Student: What surface does this nanobody cover on its target, an Hpt domain from Eubacteriales?

Target: MNKERYDRLTAAGIQIEEALERFMDSEAMFERFLGKFLEDETYRQLKEALEKGDIETSIMKSHTLKGVTGNLSMKPLYQLTSRQVELLRAGQLEEARELMADIDRAYEETAGALKE

Starting nanobody: EVQLLESGGGEVQPGGSLRLSCAASGFTFEVIISSWYRQAPGKQREWVSVIDSDGYTLYAESVKGRFTISRDNAKNTLYLQMSSLRAEDTAVYYCAKLAPDPDSEDGLYKNYWGQGTLVTVKP

Predicted structure:
């Protein structure tokens, strides 16, 4: 990973050293999983479930996205999805929908940094 | 309890071949990544090869074309077929696996390591 990419991902809130420790200090494996994140459908499926008001599916997808972003040390997304899971488990669907705007912005920043 | 047991190391002449095995047991969840690493005396441990749950493989440039990673899911065994061995391949080889930690509520991954098997390429 070159310095420009490292700085860009760090500015987007990815804690690279924490993630590399989890991925056995392998940049190759970390980079592969960053690529898998861009292809992962969980974010899209979460948005659809929230629109339909399907609380059970929304909990499952939000919790899955929390785990994915936690494993990649994507701190803004991890914090927001952690909060969304709490809201959904408490039955607070409208508050979870409102939080989705923040999640969308964090996702766009994170995915944008990965694509450059 | 997760256990990773490497075998197949030994001494070999330059240009020779060896097949390493890693027998795995005790995983609660599907293994996400299986890898081989190696560490020569006085050097940092380095990544050699990876195979993921989809069967996608990657190799370090230094071993590409000479080493082949594979697995036998029925035997829960990971392999590294090494050929055209060179003196610089002398190292302790480690099996490593990444899988969801059953104790993590969020399914955060945990890495698991074997004890290693020594490969020595003699003059």
């Amino acid at each position: 990973m070159n310095k420009e990419r490292y700085d860009r991902l760090t500015a987007a809130g990815i804690q690279i050293e924490e993630a590399l420790e989890r991925f056995m200090d392998s940049e190759a494996m970390f980079e592969r999983f960053l690529g898998k994140f861009l292809e992962d459908e969980t974010y899209r499926q979460l948005k659809e479930a929230l629109e339909k008001g399907d609380i059970e599916t929304s909990i499952m997808k939000s919790h899955t996205l929390k785990g994915v972003t936690g494993n990649l040390s994507m701190k803004p997304l991890y914090q927001l999805t952690s909060r969304q899971v709490e809201l959904l488990r408490a039955g607070q669907l409208e508050e979870a929908r409102e939080l989705m705007a923040d999640i969308d912005r964090a996702y766009e920043e994170t995915a944008g940094a990965l694509k450059e | 309890e997760v256990q990773l047991l490497e075998s197949g190391g030994g001494e070999v002449q330059p240009g020779g071949s060896l097949r390493l095995s890693c027998a795995a047991s005790g995983f609660t969840f599907e293994v996400i990544i299986s890898s081989w690493y190696r560490q020569a005396p006085g050097k940092q441990r380095e990544w050699v090869s990876v195979i993921d749950s989809d069967g996608y493989t990657l190799y370090a440039e230094s071993v590409k074309g000479r080493f082949t990673i594979s697995r036998d899911n029925a035997k829960n065994t990971l392999y590294l077929q090494m050929s055209s061995l060179r003196a610089e391949d002398t190292a302790v080889y480690y099996c490593a696996k990444l899988a969801p930690d059953p104790d993590s509520e969020d399914g955060l991954y945990k890495n698991y390591w074997g004890q290693g098997t020594l490969v020595t390429v003699k003059p």

Tutor: It covers a largely hydrophobic patch of Phe23, Met24, Met29 and Phe33, the nearby basic Arg22, Arg32 and Lys36, and a helical surface including His63, Gly70, Asn71 and Tyr78. Numbering is sequential along each chain. All structures and outcomes here are computed, not measured.

Student: The binder's Leu108, in CDR3, rests on the target's Gly70 and Asn71. What does Leu108Tyr do to engagement?

Tutor: It is predicted to weaken it. Tyrosine touches target Arg22, Gly70 and Tyr78, but binder Asp106 loses its hydrogen bond to His63, so the ring may disturb the loop.

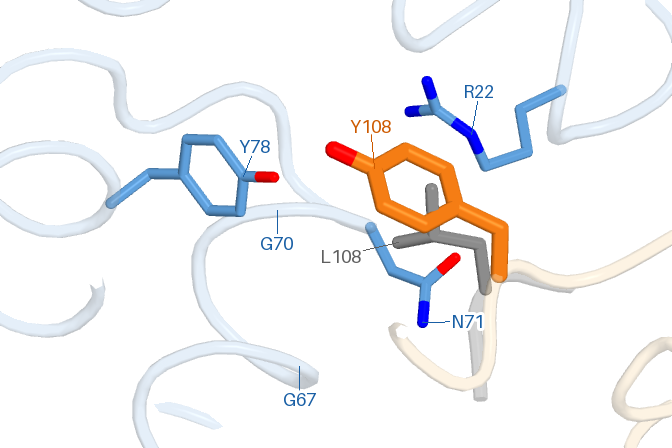
Leu108Tyr near target Gly70, Asn71 and Tyr78, with the old side chain gray, the new orange and the target's residues blue. In every panel, a dashed line is a polar contact in that particular model; the text follows the consensus of the predictions, so the two can differ.

Student: Lys97 in CDR3 grazes target Met24. Is the binder improved by Lys97Gln?

Tutor: It appears so, and the edit carries forward. Glutamine also only grazes Met24. Removing a charge near the hydrophobic patch may help, but the contacts give no clear explanation.

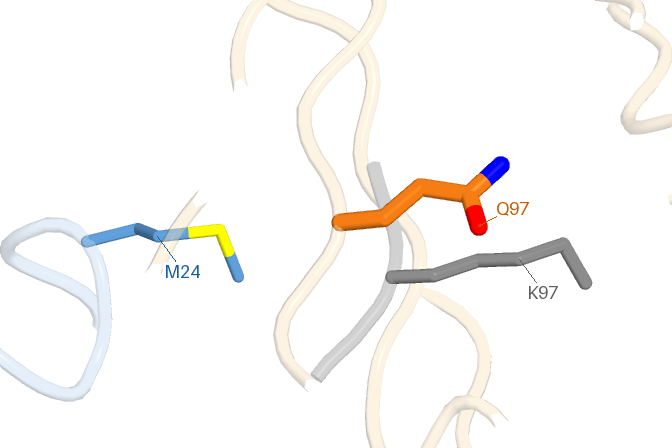
Lys97Gln beside target Met24.

Student: The backbone of CDR3's Gly107 hydrogen-bonds to target Asn71. Does Gly107Thr bind more tightly than the best design so far?

Tutor: No, predicted binding is far weaker. That bond disappears, as does binder Asp106's bond to His63. The loop probably needs a backbone shape that glycine adopts easily.

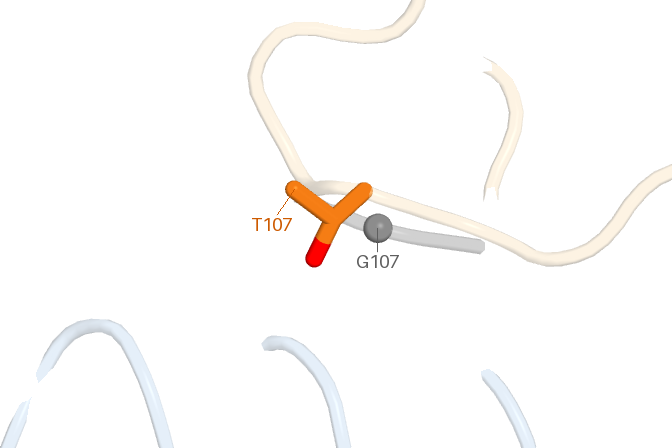
Gly107Thr, with no target residue near enough to draw.

Student: Back at the binder's Leu108, against Gly70 and Asn71, what should Leu108Glu do?

Tutor: Expect much weaker engagement. Glutamate merely brushes target Arg22 and Asn71, and binder Asp106 loses its bond to Tyr78. A carboxylate seems a poor substitute for hydrophobic packing, even near an arginine.

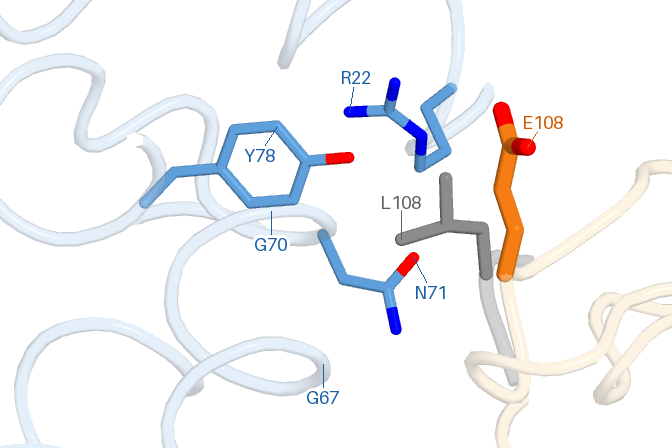
Leu108Glu near target Arg22, Gly70 and Asn71.

Student: Tyr109 in CDR3 contacts target Arg22, Phe23 and Asn71, and its backbone bonds to Asn71. Does Tyr109Phe improve the design?

Tutor: Apparently not; predicted binding is essentially unchanged, so tyrosine stays. Phenylalanine keeps the same contacts, suggesting that the hydroxyl adds little.

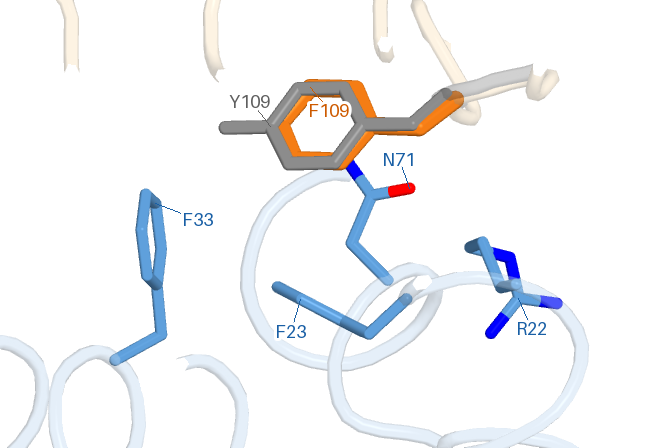
Tyr109Phe beside target Arg22, Phe23 and Asn71.

Student: Leu98 in CDR3 lies against target Arg22, Phe23 and Met24. Does the Leu98Asp design bind more tightly?

Tutor: No, modelled binding is weaker. Aspartate keeps only the Met24 contact, and is probably too short and polar for this patch.

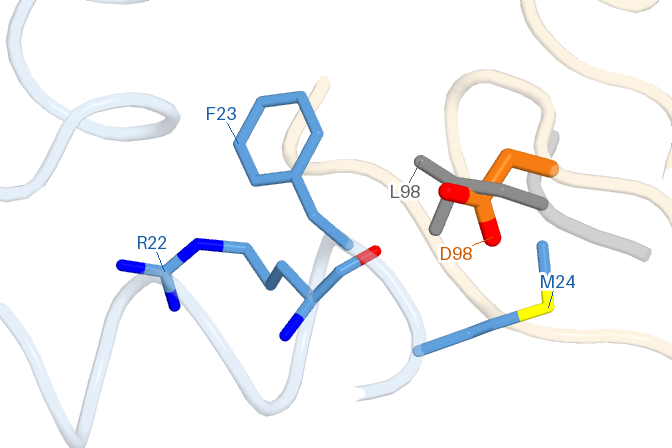
Leu98Asp near target Arg22, Phe23 and Met24.

Student: Ile33 in CDR1 touches target Phe23, Met24, Met29 and Phe33. What is the prediction for Ile33Tyr?

Tutor: Stronger engagement is predicted, making this the best design so far. Tyrosine retains those contacts and hydrogen-bonds to Phe23's backbone, probably adding a polar anchor to a good hydrophobic fit.

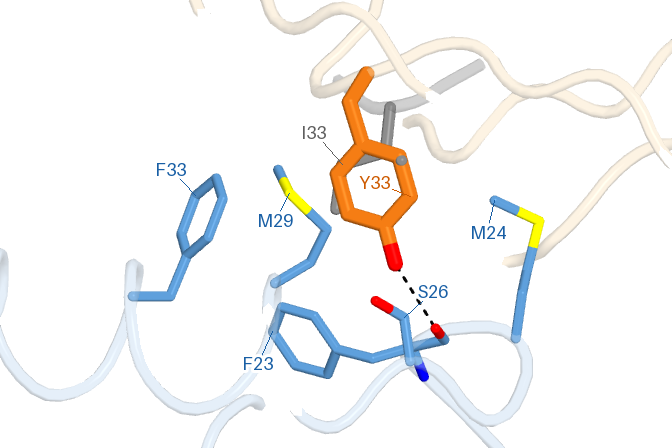
Ile33Tyr among target Phe23, Met24, Met29 and Phe33.

Student: Tyr56 in CDR2 leans on target Met29 and Arg32. Is Tyr56Lys an improvement?

Tutor: It appears not; predicted binding worsens sharply. Lysine loses Met29 and puts a positive charge beside Arg32, which likely repels it.

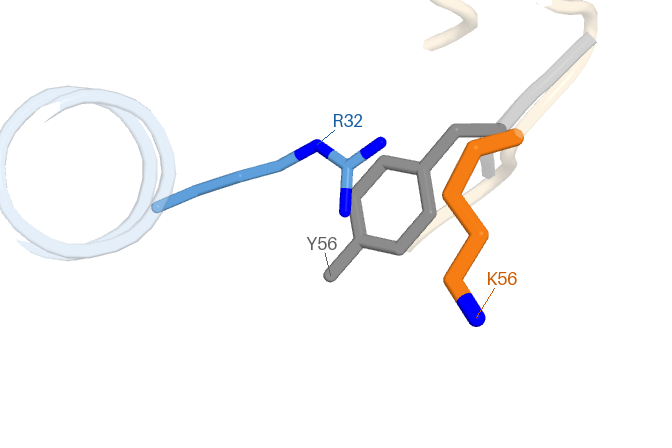
Tyr56Lys beside target Arg32, with the earlier binder overlaid on the new pose.

Student: Ala96 in CDR3 now touches target Met24. Does Ala96Val tighten binding?

Tutor: No, computed binding is far weaker. Valine still touches Met24, but binder Tyr33 no longer does, and Asp106 loses its bond to target His63. The branched side chain may crowd its neighbours.

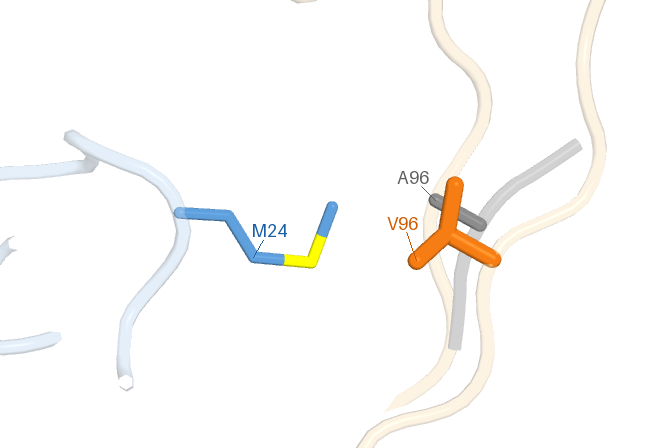
Ala96Val beside target Met24.

Student: What would Leu108Gln do, where the binder's leucine meets Gly70 and Asn71?

Tutor: Engagement is expected to fall greatly. Glutamine scarcely reaches target Arg22 and Asn71. Since it is neutral, lost packing could explain both this result and glutamate's.

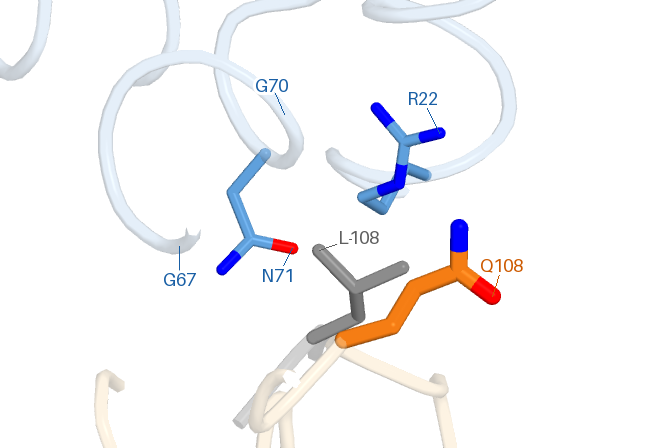
Leu108Gln near target Arg22, Gly70 and Asn71.

Student: With Tyr33 present, the binder's Leu98 rests on just Phe23. Does Leu98Asp help in this setting?

Tutor: It appears not; predicted binding is much worse. Aspartate has no stable target contact, the binder shifts, and its Tyr33 and Tyr37 lose their bonds to the backbones of Phe23 and Met24. Leucine may help seat the binder.

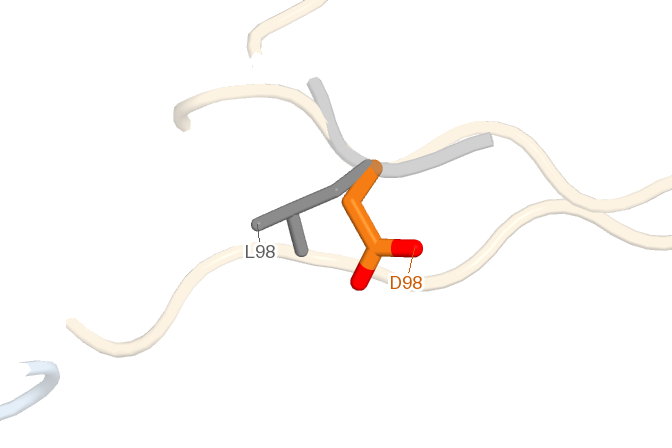
Leu98Asp, with the earlier binder overlaid on the new pose and no target residue near enough to draw.

Student: The binder's Leu108 still sits on Gly70 and Asn71. Does Leu108Tyr bind more tightly than the best design so far?

Tutor: No, modelled binding is far weaker. Tyrosine keeps both contacts, reaches target Arg22 and hydrogen-bonds to Tyr78, yet binder Asp106 again loses its bond to His63. Extra contacts apparently cannot make up for a disturbed loop.

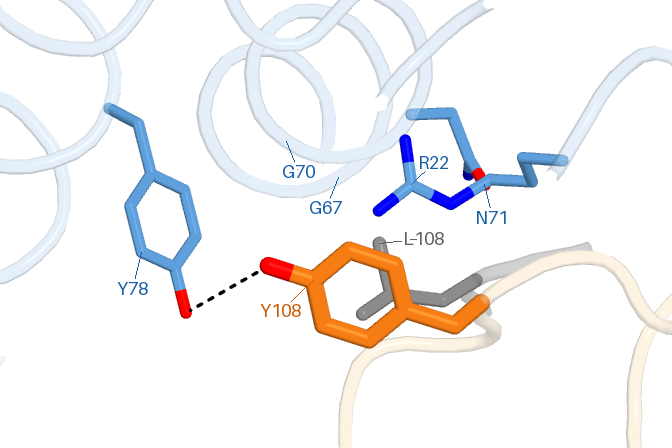
Leu108Tyr among target Arg22, Gly70, Asn71 and Tyr78.

Student: Asn111 in CDR3 touches target Met24. What follows from Asn111Ser?

Tutor: Stronger predicted engagement, so serine is kept. It also touches Met24. A smaller residue might fit more easily, but the unchanged contacts don't explain the gain.

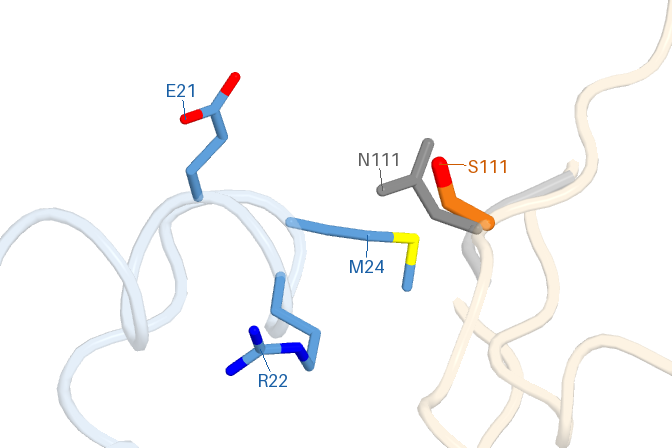
Asn111Ser near target Glu21, Arg22 and Met24.

Student: The binder's Tyr33 spans the hydrophobic patch and bonds to Phe23's backbone. Is the design improved by Tyr33Gly?

Tutor: It appears not; computed binding worsens. Glycine loses the bond and only skims target Met24 and Met29, probably leaving a gap where the ring sits.

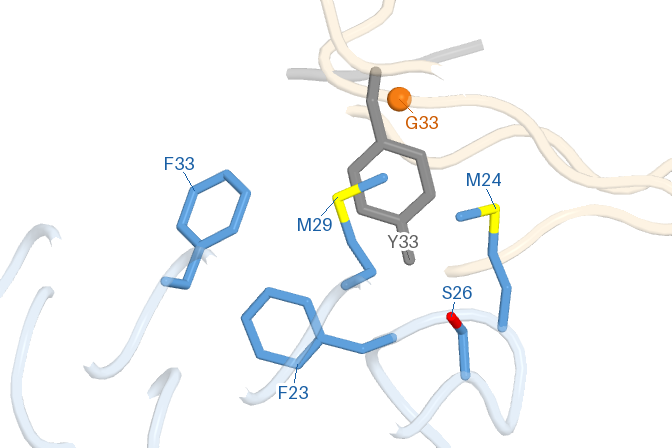
Tyr33Gly near target Phe23, Met24, Met29 and Phe33.

Student: The binder's Tyr109 still contacts Arg22, Phe23 and Asn71. Does Tyr109His give tighter binding?

Tutor: No, it is predicted to be weaker. Histidine adds a hydrogen bond to Asn71 but loses Phe23. Phenylalanine keeps that contact at no apparent cost, so the packing seems to matter more.

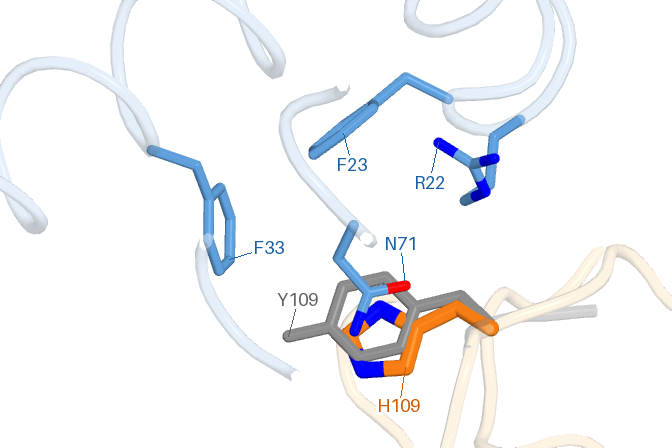
Tyr109His beside target Arg22, Phe23 and Asn71.

Student: Starting from that same tyrosine and its contacts, what does Tyr109Arg do?

Tutor: Expect far weaker engagement. Arginine holds onto Asn71 but loses Arg22 and Phe23. A flexible, charged chain probably cannot replace the flat ring.

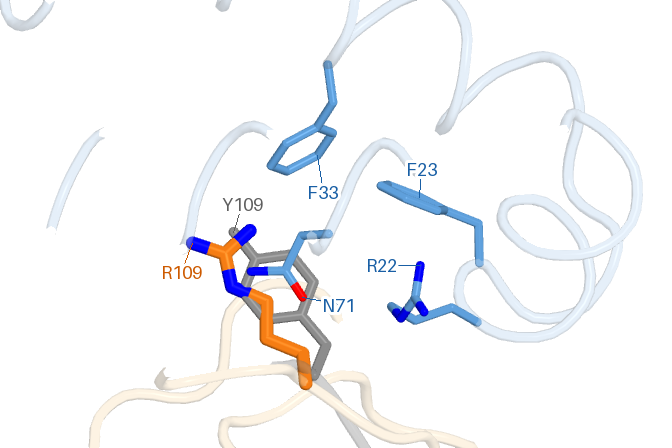
Tyr109Arg near target Arg22, Phe23 and Asn71.

Student: Which design is best overall?

Tutor: The one carrying Lys97Gln, Ile33Tyr and Asn111Ser. It is predicted to bind far better than the start, with a confidently modelled interface.

Final nanobody: EVQLLESGGGEVQPGGSLRLSCAASGFTFEVIYSSWYRQAPGKQREWVSVIDSDGYTLYAESVKGRFTISRDNAKNTLYLQMSSLRAEDTAVYYCAQLAPDPDSEDGLYKSYWGQGTLVTVKP

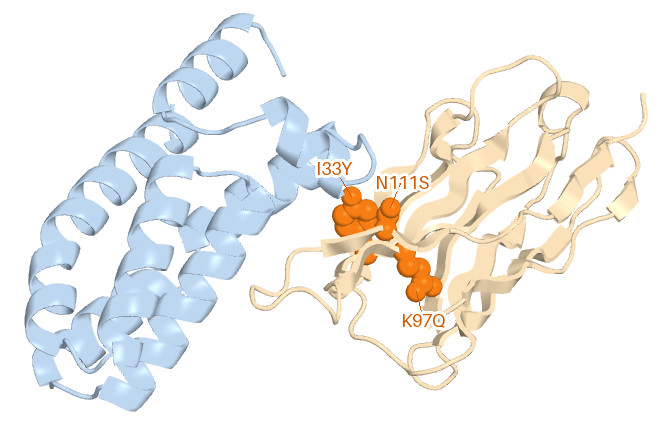
The final complex, with the target pale blue, the binder pale orange and the side chains changed by Ile33Tyr, Lys97Gln and Asn111Ser as orange spheres.

Student: So what does this target want from a binder?

Tutor: The predictions favor covering its hydrophobic patch with tyrosine at binder position 33, leucine at 98, and tyrosine or phenylalanine at 109. Near target Met24 they prefer alanine to valine at 96 and, for less clear reasons, glutamine at 97 and serine at 111.

Against target Gly70 and Asn71, they favor the binder's Gly107 and Leu108. The neighbouring Asp106 bonds to target His63, Lys66 and Tyr78, while binder Asp52 and Asp54 pair with the basic area around Arg32 and Lys36, although no edit tests these aspartates directly.

They disfavor replacing Tyr56 with a positive charge beside target Arg32, putting polar or acidic residues in place of either leucine, adding bulk at binder positions 96, 107 or 108, and giving up the six-membered rings at 33 and 109.